The target was an addiction module protein from Lysobacter.

Target sequence: MSYFNTLPNAADPHLLTAIIRTAKEECEHATWEELEPVLAEAWEDLRGADEPSWDLVVDEIQQASLATARNEPN

Starting nanobody, numbered sequentially along the chain: QVQLQESGGGSVQAGGSLKLSCAASGRGFRLYNMGWFRQAPGQDREFVATIRILGITNYADSVKGRFTISRDNAKNTGYLQMNSLKPEDTAVYYCAAFRRDAETREVILEYWGQGTQVTVSS

Backbone model:
């Protein structure tokens, strides 16, 4: 029996912003393939019941996380 | 694979404080959830605290307000600050790094340290 199955949930009202910020930061250290399942876990742990599942937001989150390139320094 | 090593355990009197450390080896520790669990003799291992990749913390009711979990990803190290210790906090404390499948919620990766003894005398 896994000790982790009874861990409490903790809703975070800033979840979308936090996920995108983390994705931008962690893409310097990991590929999207490595990172995406970690973000999915965090999203499903922390989203409210009325918020969309990961499958419905992942493309938008990936796009927003890659959009950092628009603000490249000169 | 991730390897974990706890340190900082020992004996203290009730009301005292200890800080546990959990040093991780290997790249990628920062992508794992980290937790502290404890086991007293004759008891099942129980949840104490977790800190997730986003920095969100959770605590067992029995330790809220007294214990603080933290991590330093640059050092690949997690911490458990334990204040106002009670004899019932006496246990072997285990550091864990883990991930769960987002859909099934089953643990798909888990690594444990060897444990560090904490003994609190009345």
């Amino acid at each position: 029996m896994s000790y982790f199955n009874t861990l409490p949930n903790a809703a975070d009202p800033h979840l979308l912003t936090a996920i995108i910020r983390t994705a931008k930061e962690e893409c310097e250290h990991a590929t999207w393939e490595e990172l995406e399942p970690v973000l999915a876990e965090a999203w499903e742990d922390l989203r409210g019941a009325d918020e969309p599942s990961w499958d419905l937001v992942v493309d938008e989150i990936q796009q927003a996380s890659l959009a950092t390139a628009r603000n490249e320094p000169n | 694979q991730v390897q974990l090593q706890e340190s900082g355990g020992g004996s203290v009197q009730a009301g005292g404080s200890l800080k546990l450390s959990c040093a991780a080896s290997g790249r990628g520790f920062r992508l794992y959830n980290m937790g502290w669990f404890r086991q007293a003799p004759g008891q099942d291992r129980e949840f104490v605290a977790t800190i997730r990749i986003l920095g969100i913390t959770n605590y067992a009711d029995s330790v809220k307000g007294r214990f603080t979990i933290s991590r330093d990803n640059a050092k690949n190290t997690g911490y458990l600050q334990m204040n106002s210790l009670k004899p019932e906090d006496t246990a072997v404390y285990y550091c864990a790094a883990f991930r769960r499948d987002a859909e099934t919620r089953e643990v798909i990766l888990e690594y444990w340290g060897q444990g560090t003894q904490v003994t609190v005398s009345s």

Nothing was measured in the lab: every structure and effect below was computed by a predictive model.

The first mutant combined R52I in CDR2 with A102K in CDR3. Arg52 had hydrogen-bonded to the backbone of target Pro8 and touched Asp45, while Ala102 lay against target Ala40 and Glu44. The pair was predicted to strengthen binding, and this became the parent sequence. Ile52 only grazed target Leu46, but Lys102 kept alanine's contacts and added a salt bridge to target Asp55. Positive charge plausibly suited this acidic patch, though neither mutation was tested alone.

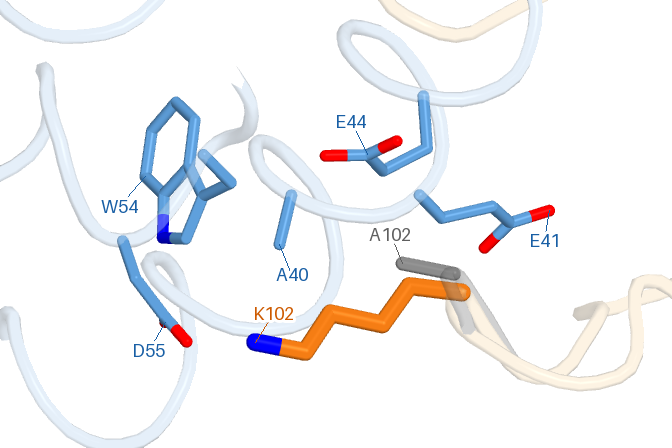
A102K near target Ala40, Glu44 and Asp55, with the old side chain gray, the new one orange and target residues blue. In every panel, a dashed line is a polar contact in that particular model; the description keeps to bonds found in a majority of the models.

R30S and L31K changed CDR1, where Arg30 formed a salt bridge with target Glu26 and touched His29, and Leu31 brushed target Leu35, Val38 and their neighbors. The model made this mutant far less likely to bind and could not place it reliably. Serine's inability to pair charges with Glu26 may have contributed.

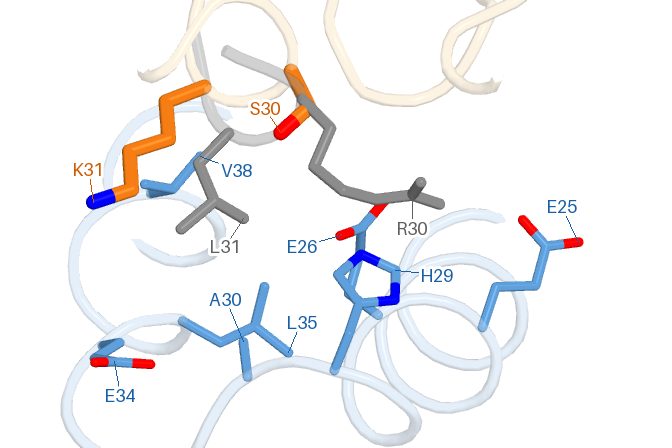
R30S and L31K near target Glu26, His29 and Val38.

R99M and R105Y replaced two CDR3 arginines. Arg99 lay on target Val38 and paired with Glu41; Arg105 paired with target Asp45 and hydrogen-bonded to the Glu44 backbone. A large predicted loss followed. No dependable structure emerged, but two neutral replacements probably left this acidic helix short of partners.

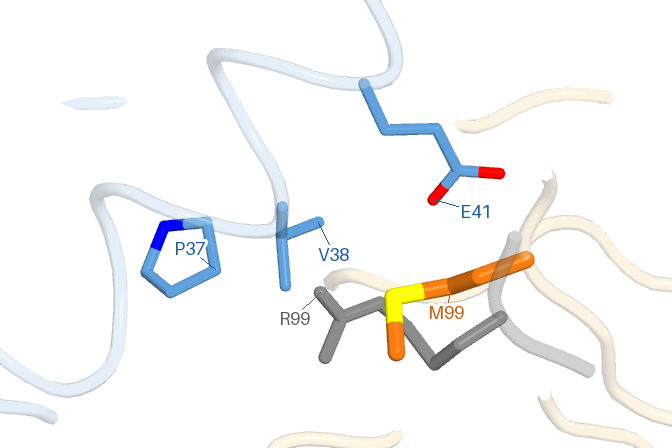
R99M near target Pro37, Val38 and Glu41.

In CDR2, L54W was joined by N58M. Leu54 nestled among target Ala18, Ile19, Thr22 and Ala42, whereas Asn58 had no lasting contact. Binding was predicted to weaken sharply. The binder's position was uncertain, though tryptophan may have been too bulky for this largely nonpolar site.

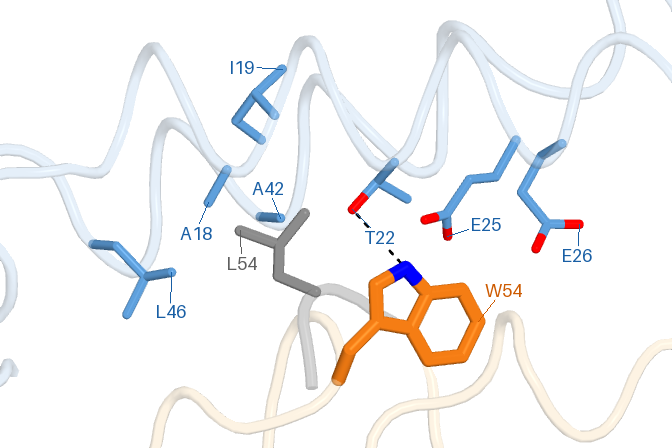
L54W near target Ala18, Ile19, Thr22 and Ala42.

I52L and K102A altered the isoleucine that grazed target Leu46 and the lysine paired with target Asp55. The result was a large predicted loss. Leu52 brushed target Asp45, and Ala102 still touched target Ala40 and Glu44. The salt bridge was gone, however, and binder Glu103 again sat near Asp55, suggesting that attraction had given way to repulsion.

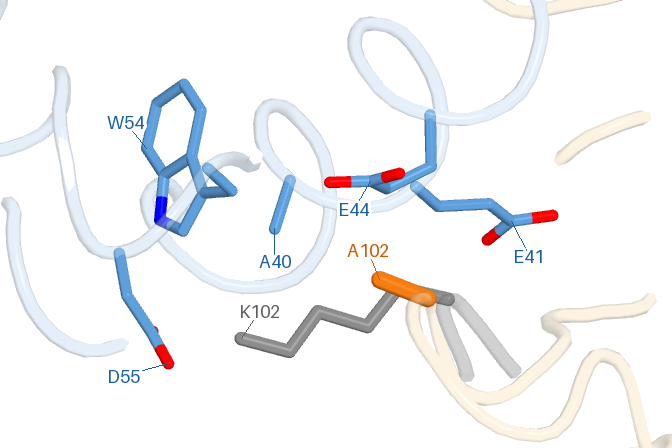
K102A near target Ala40, Glu44 and Asp55.

Another mutant paired L54W, at the site around target Ile19, with A96L, whose alanine made no consistent contact. It was predicted to impair binding severely and yielded no trustworthy complex. Tryptophan was common to two such results, making it the likelier cause.

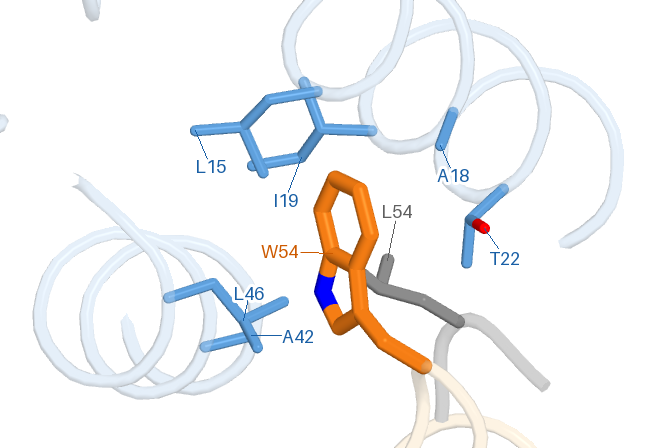
L54W near target Leu15, Ala18, Ile19 and Ala42.

F98N and R99Y changed adjacent CDR3 residues. Phe98 had no stable contact in the parent sequence, while Arg99 engaged target Val38 and Glu41. By the model, binding became much less likely. No reliable arrangement was found, but tyrosine could not have supplied the charge that paired with Glu41.

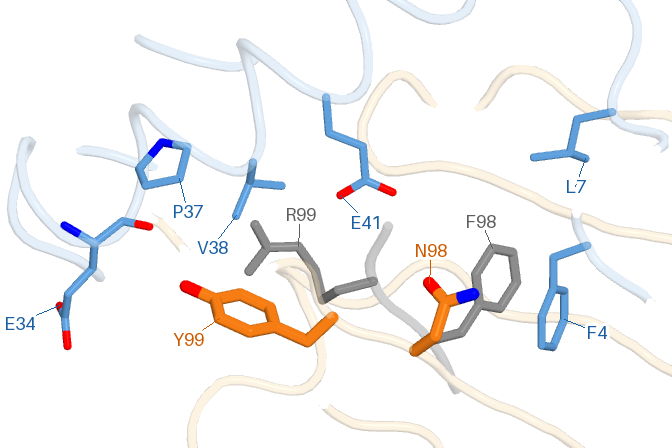
F98N and R99Y, overlaid on the parent's pose, near target Phe4, Val38 and Glu41.

I53L and L54P acted on Ile53, which rested on target Thr22 and Val38, and on its neighbor Leu54. These mutations were predicted to weaken binding greatly. Leu53 kept both contacts, but Pro54 touched only target Thr22, giving up Ala18, Ile19 and Ala42. Proline's compact ring probably could not fill the space, and it may also have constrained the loop.

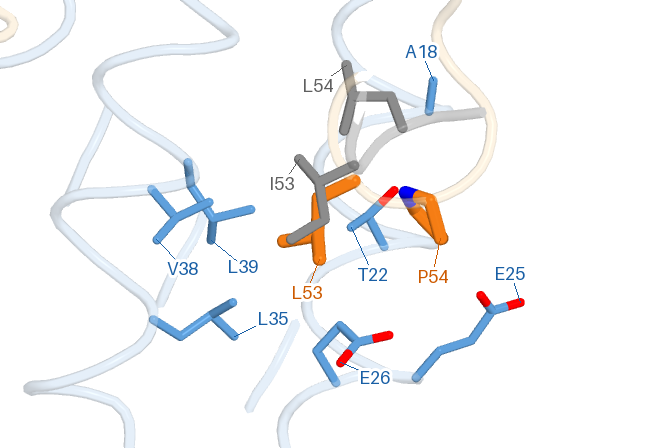
I53L and L54P near target Ala18, Thr22 and Val38.

I53L was then tried with N58L, again changing the residue on target Thr22 and Val38, along with an asparagine lacking steady contacts. This gave a predicted loss. Leu53 additionally reached target Glu26 and Leu58 found no partner, while binder Leu54 lost target Thr22. Moving the side chain's branch point may have disturbed the neighboring packing.

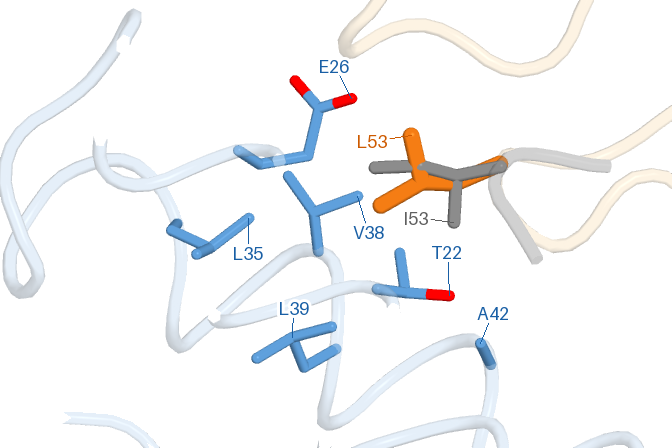
I53L near target Thr22, Glu26 and Val38.

L54A and F98N shortened the leucine beside target Ala18, Ile19, Thr22 and Ala42 and replaced the phenylalanine that lacked a firm contact. Predicted binding fell steeply. Ala54 only skimmed target Ile19 and Thr22, Asn98 touched target Phe4, and binder Lys102 lost its bridge to target Asp55. A methyl group was probably too small to replace leucine.

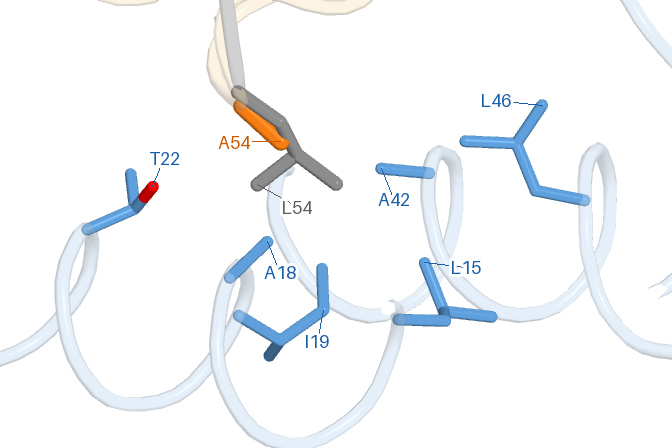
L54A near target Ala18, Ile19, Thr22 and Ala42.

The same two positions, one packed against target Ile19 and one without a regular partner, next received L54K and F98W. This mutant was far less likely to bind, by the model, and had no well-defined placement. Putting a charge among nonpolar residues may have been costly.

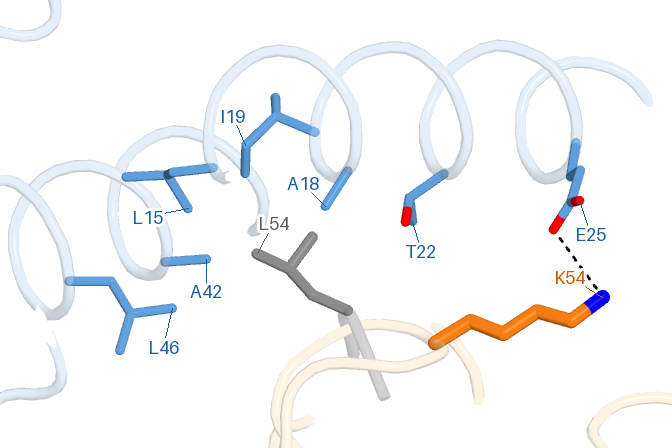
L54K near target Leu15, Ile19, Thr22 and Ala42.

I52T and K102A changed the residues that brushed target Leu46 and paired with target Asp55, respectively. They were predicted to impair binding. Thr52 held no contact, and Ala102 retained only target Ala40 and Glu44. Both reversions to alanine had now accompanied losses, supporting a role for lysine, although position 52 changed each time.

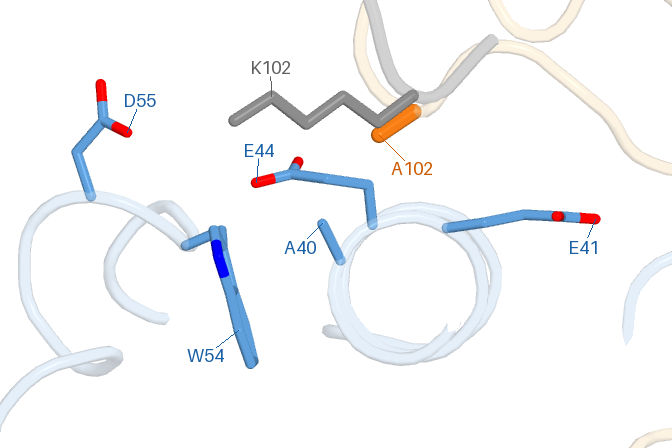
K102A near target Ala40, Glu44 and Asp55.

F98T and R99K replaced the phenylalanine with no settled partner and the arginine on target Val38 and Glu41. The predicted loss was large. Neither new residue maintained a contact, the binder shifted, and its Lys102 lost target Ala40 and Asp55. Positive charge alone seemed insufficient at position 99, though the threonine could also have been responsible.

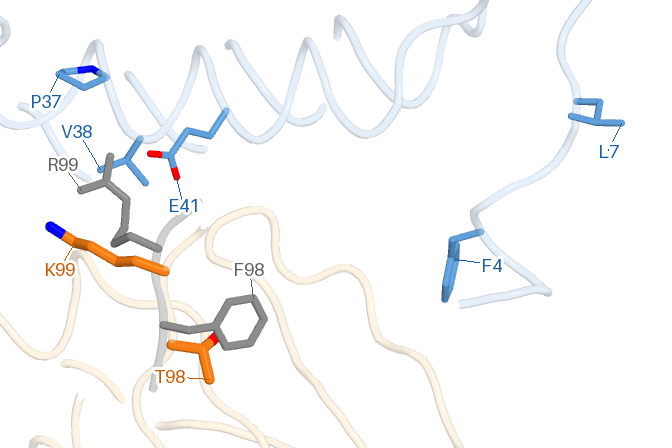
F98T and R99K near target Phe4, Val38 and Glu41.

R100M and E110M both lay in CDR3. Arg100 paired with target Asp45, lay against Glu41 and hydrogen-bonded to it through the binder's backbone; Glu110 had no persistent contact. Binding was predicted to weaken substantially. Met100 kept only the backbone bond, and Met110 gained nothing, pointing to the lost charge and packing as likely causes.

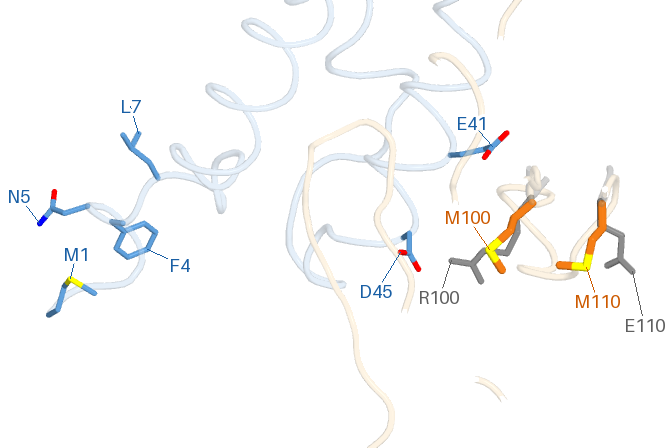
R100M and E110M near target Phe4, Glu41 and Asp45.

L31K and L54F changed the leucine lightly touching target Leu35 and Val38 and the one seated by target Ile19. The model predicted a severe loss and offered no credible complex. Phenylalanine preserved hydrophobicity but perhaps had the wrong shape, and Lys31 remained a second suspect.

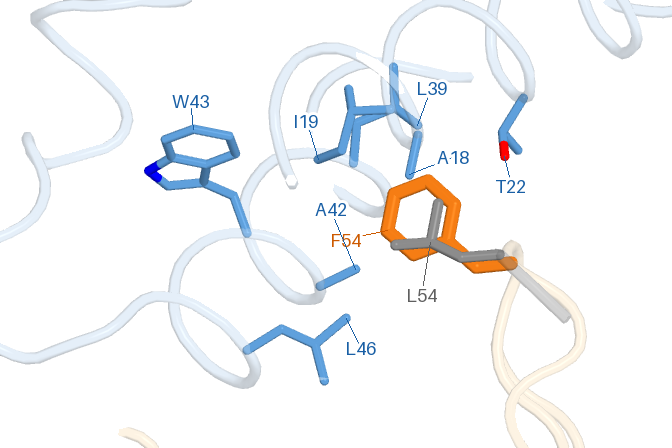
L54F near target Ala18, Ile19, Thr22 and Ala42.

I56W in CDR2 came with A96M in CDR3. Ile56 had only grazed target Leu46, and Ala96 had no steady partner. This mutant was predicted to improve binding and became the parent sequence. Trp56 spread across target His14, Leu15, Ala18 and Leu46, and the backbone of binder Leu54 gained a hydrogen bond to target Arg21. Since Met96 made no lasting contact, the broad indole ring covering more surface was the likelier explanation.

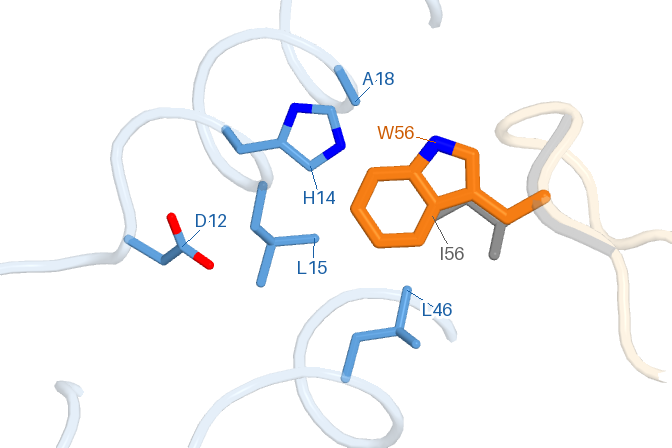
I56W near target His14, Leu15, Ala18 and Leu46.

N33R in CDR1 was combined with R100K. Asn33 hydrogen-bonded to target Glu41, and in this parent Arg100 touched Glu41 and bonded to it through its backbone. A predicted gain resulted, and both mutations were carried forward. Arg33 formed salt bridges with target Glu41 and Asp45, while Lys100 kept the Glu41 contacts and also paired with Asp45. Together they probably complemented the acidic helix more fully.

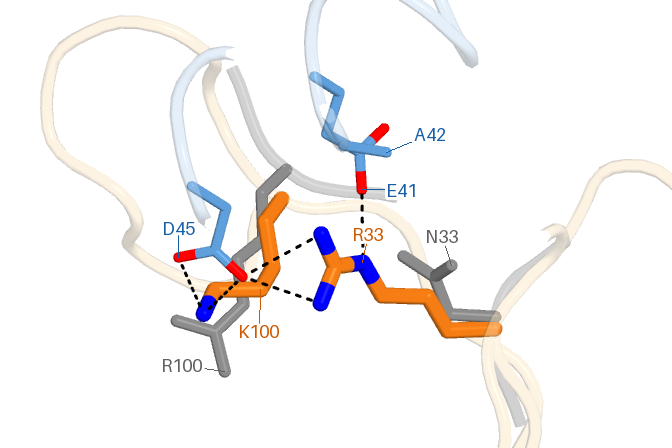
N33R and R100K near target Glu41, Ala42 and Asp45.

R27Y and R30K altered two CDR1 arginines. Arg27 paired with target Glu34; Arg30 paired with target Glu26 and both touched and hydrogen-bonded to His29. The mutant was much less likely to bind, by the model. Tyr27 traded the salt bridge for packing and a hydrogen bond, while Lys30 kept target Glu26 but lost His29. Either the missing charge or the missing arginine contacts could have mattered.

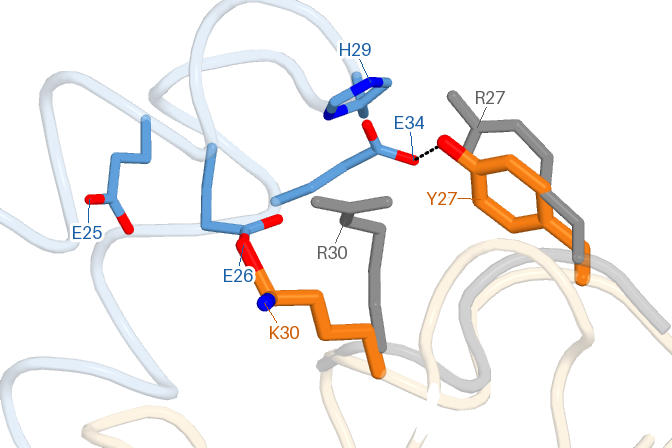
R27Y and R30K near target Glu26, His29 and Glu34.

R30Y and K100L replaced the residues paired with target Glu26 and Asp45, respectively. They were predicted to impair binding heavily. Tyr30 lay against target Glu26 and hydrogen-bonded to the His29 backbone, and Leu100 kept the contacts with target Glu41. Both salt bridges disappeared, however, and neutral contacts apparently could not compensate.

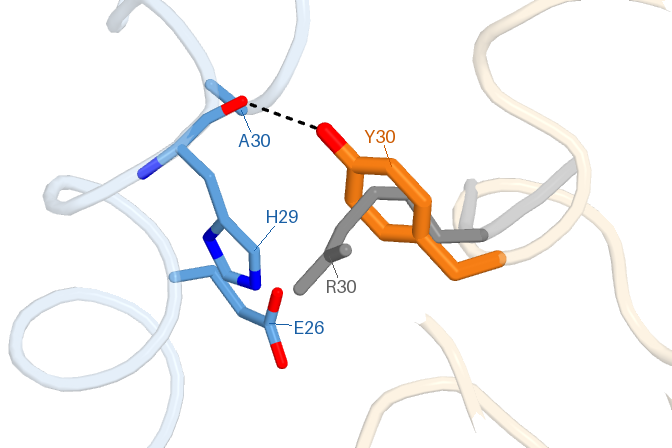
R30Y near target Glu26, His29 and Ala30, with the parent overlaid on the mutant's pose.

The best design carried N33R, R52I, I56W, A96M, R100K and A102K. It was predicted to bind far more strongly than the starting nanobody, with a confidently modelled interface.

Best sequence: QVQLQESGGGSVQAGGSLKLSCAASGRGFRLYRMGWFRQAPGQDREFVATIIILGWTNYADSVKGRFTISRDNAKNTGYLQMNSLKPEDTAVYYCMAFRKDKETREVILEYWGQGTQVTVSS

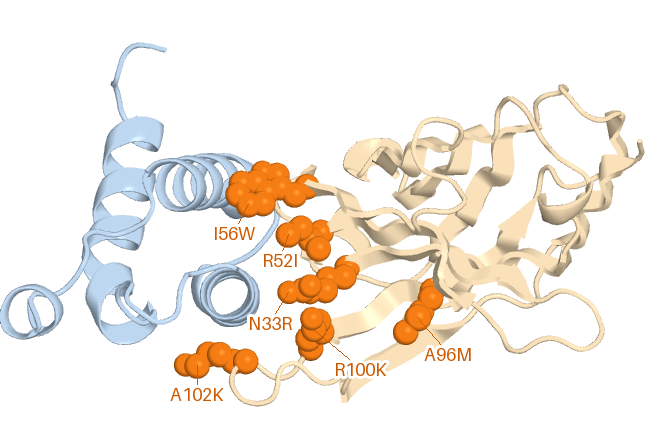
The final complex, with the target pale blue, the binder pale orange and side chains that differ from the start as orange spheres.

The predictions favored positive side chains along the target's acidic helices. Binder Arg33, Arg99, Lys100 and Arg105 gathered around target Glu41 and Asp45, while binder Arg27 and Arg30 met target Glu34 and Glu26. Lysine was also favored at 102, against target Ala40, Glu41 and Glu44, although its bridge to Asp55 was not evident in the final model. Lysine served at 100, but arginine was preferred at 30 and 99.

Beside these charges, the model favored closely fitted hydrophobic residues in CDR2: isoleucine at 53 on target Thr22 and Val38, leucine at 54 on target Ala18, Ile19 and Thr22, and tryptophan at 56 over target His14, Leu15, Ala18 and Leu46. It disfavored neutralizing the salt-bridging residues or replacing Leu54 with anything tried, whether smaller, aromatic or charged. Because mutations always came in pairs, these preferences remain inferences from recurring patterns.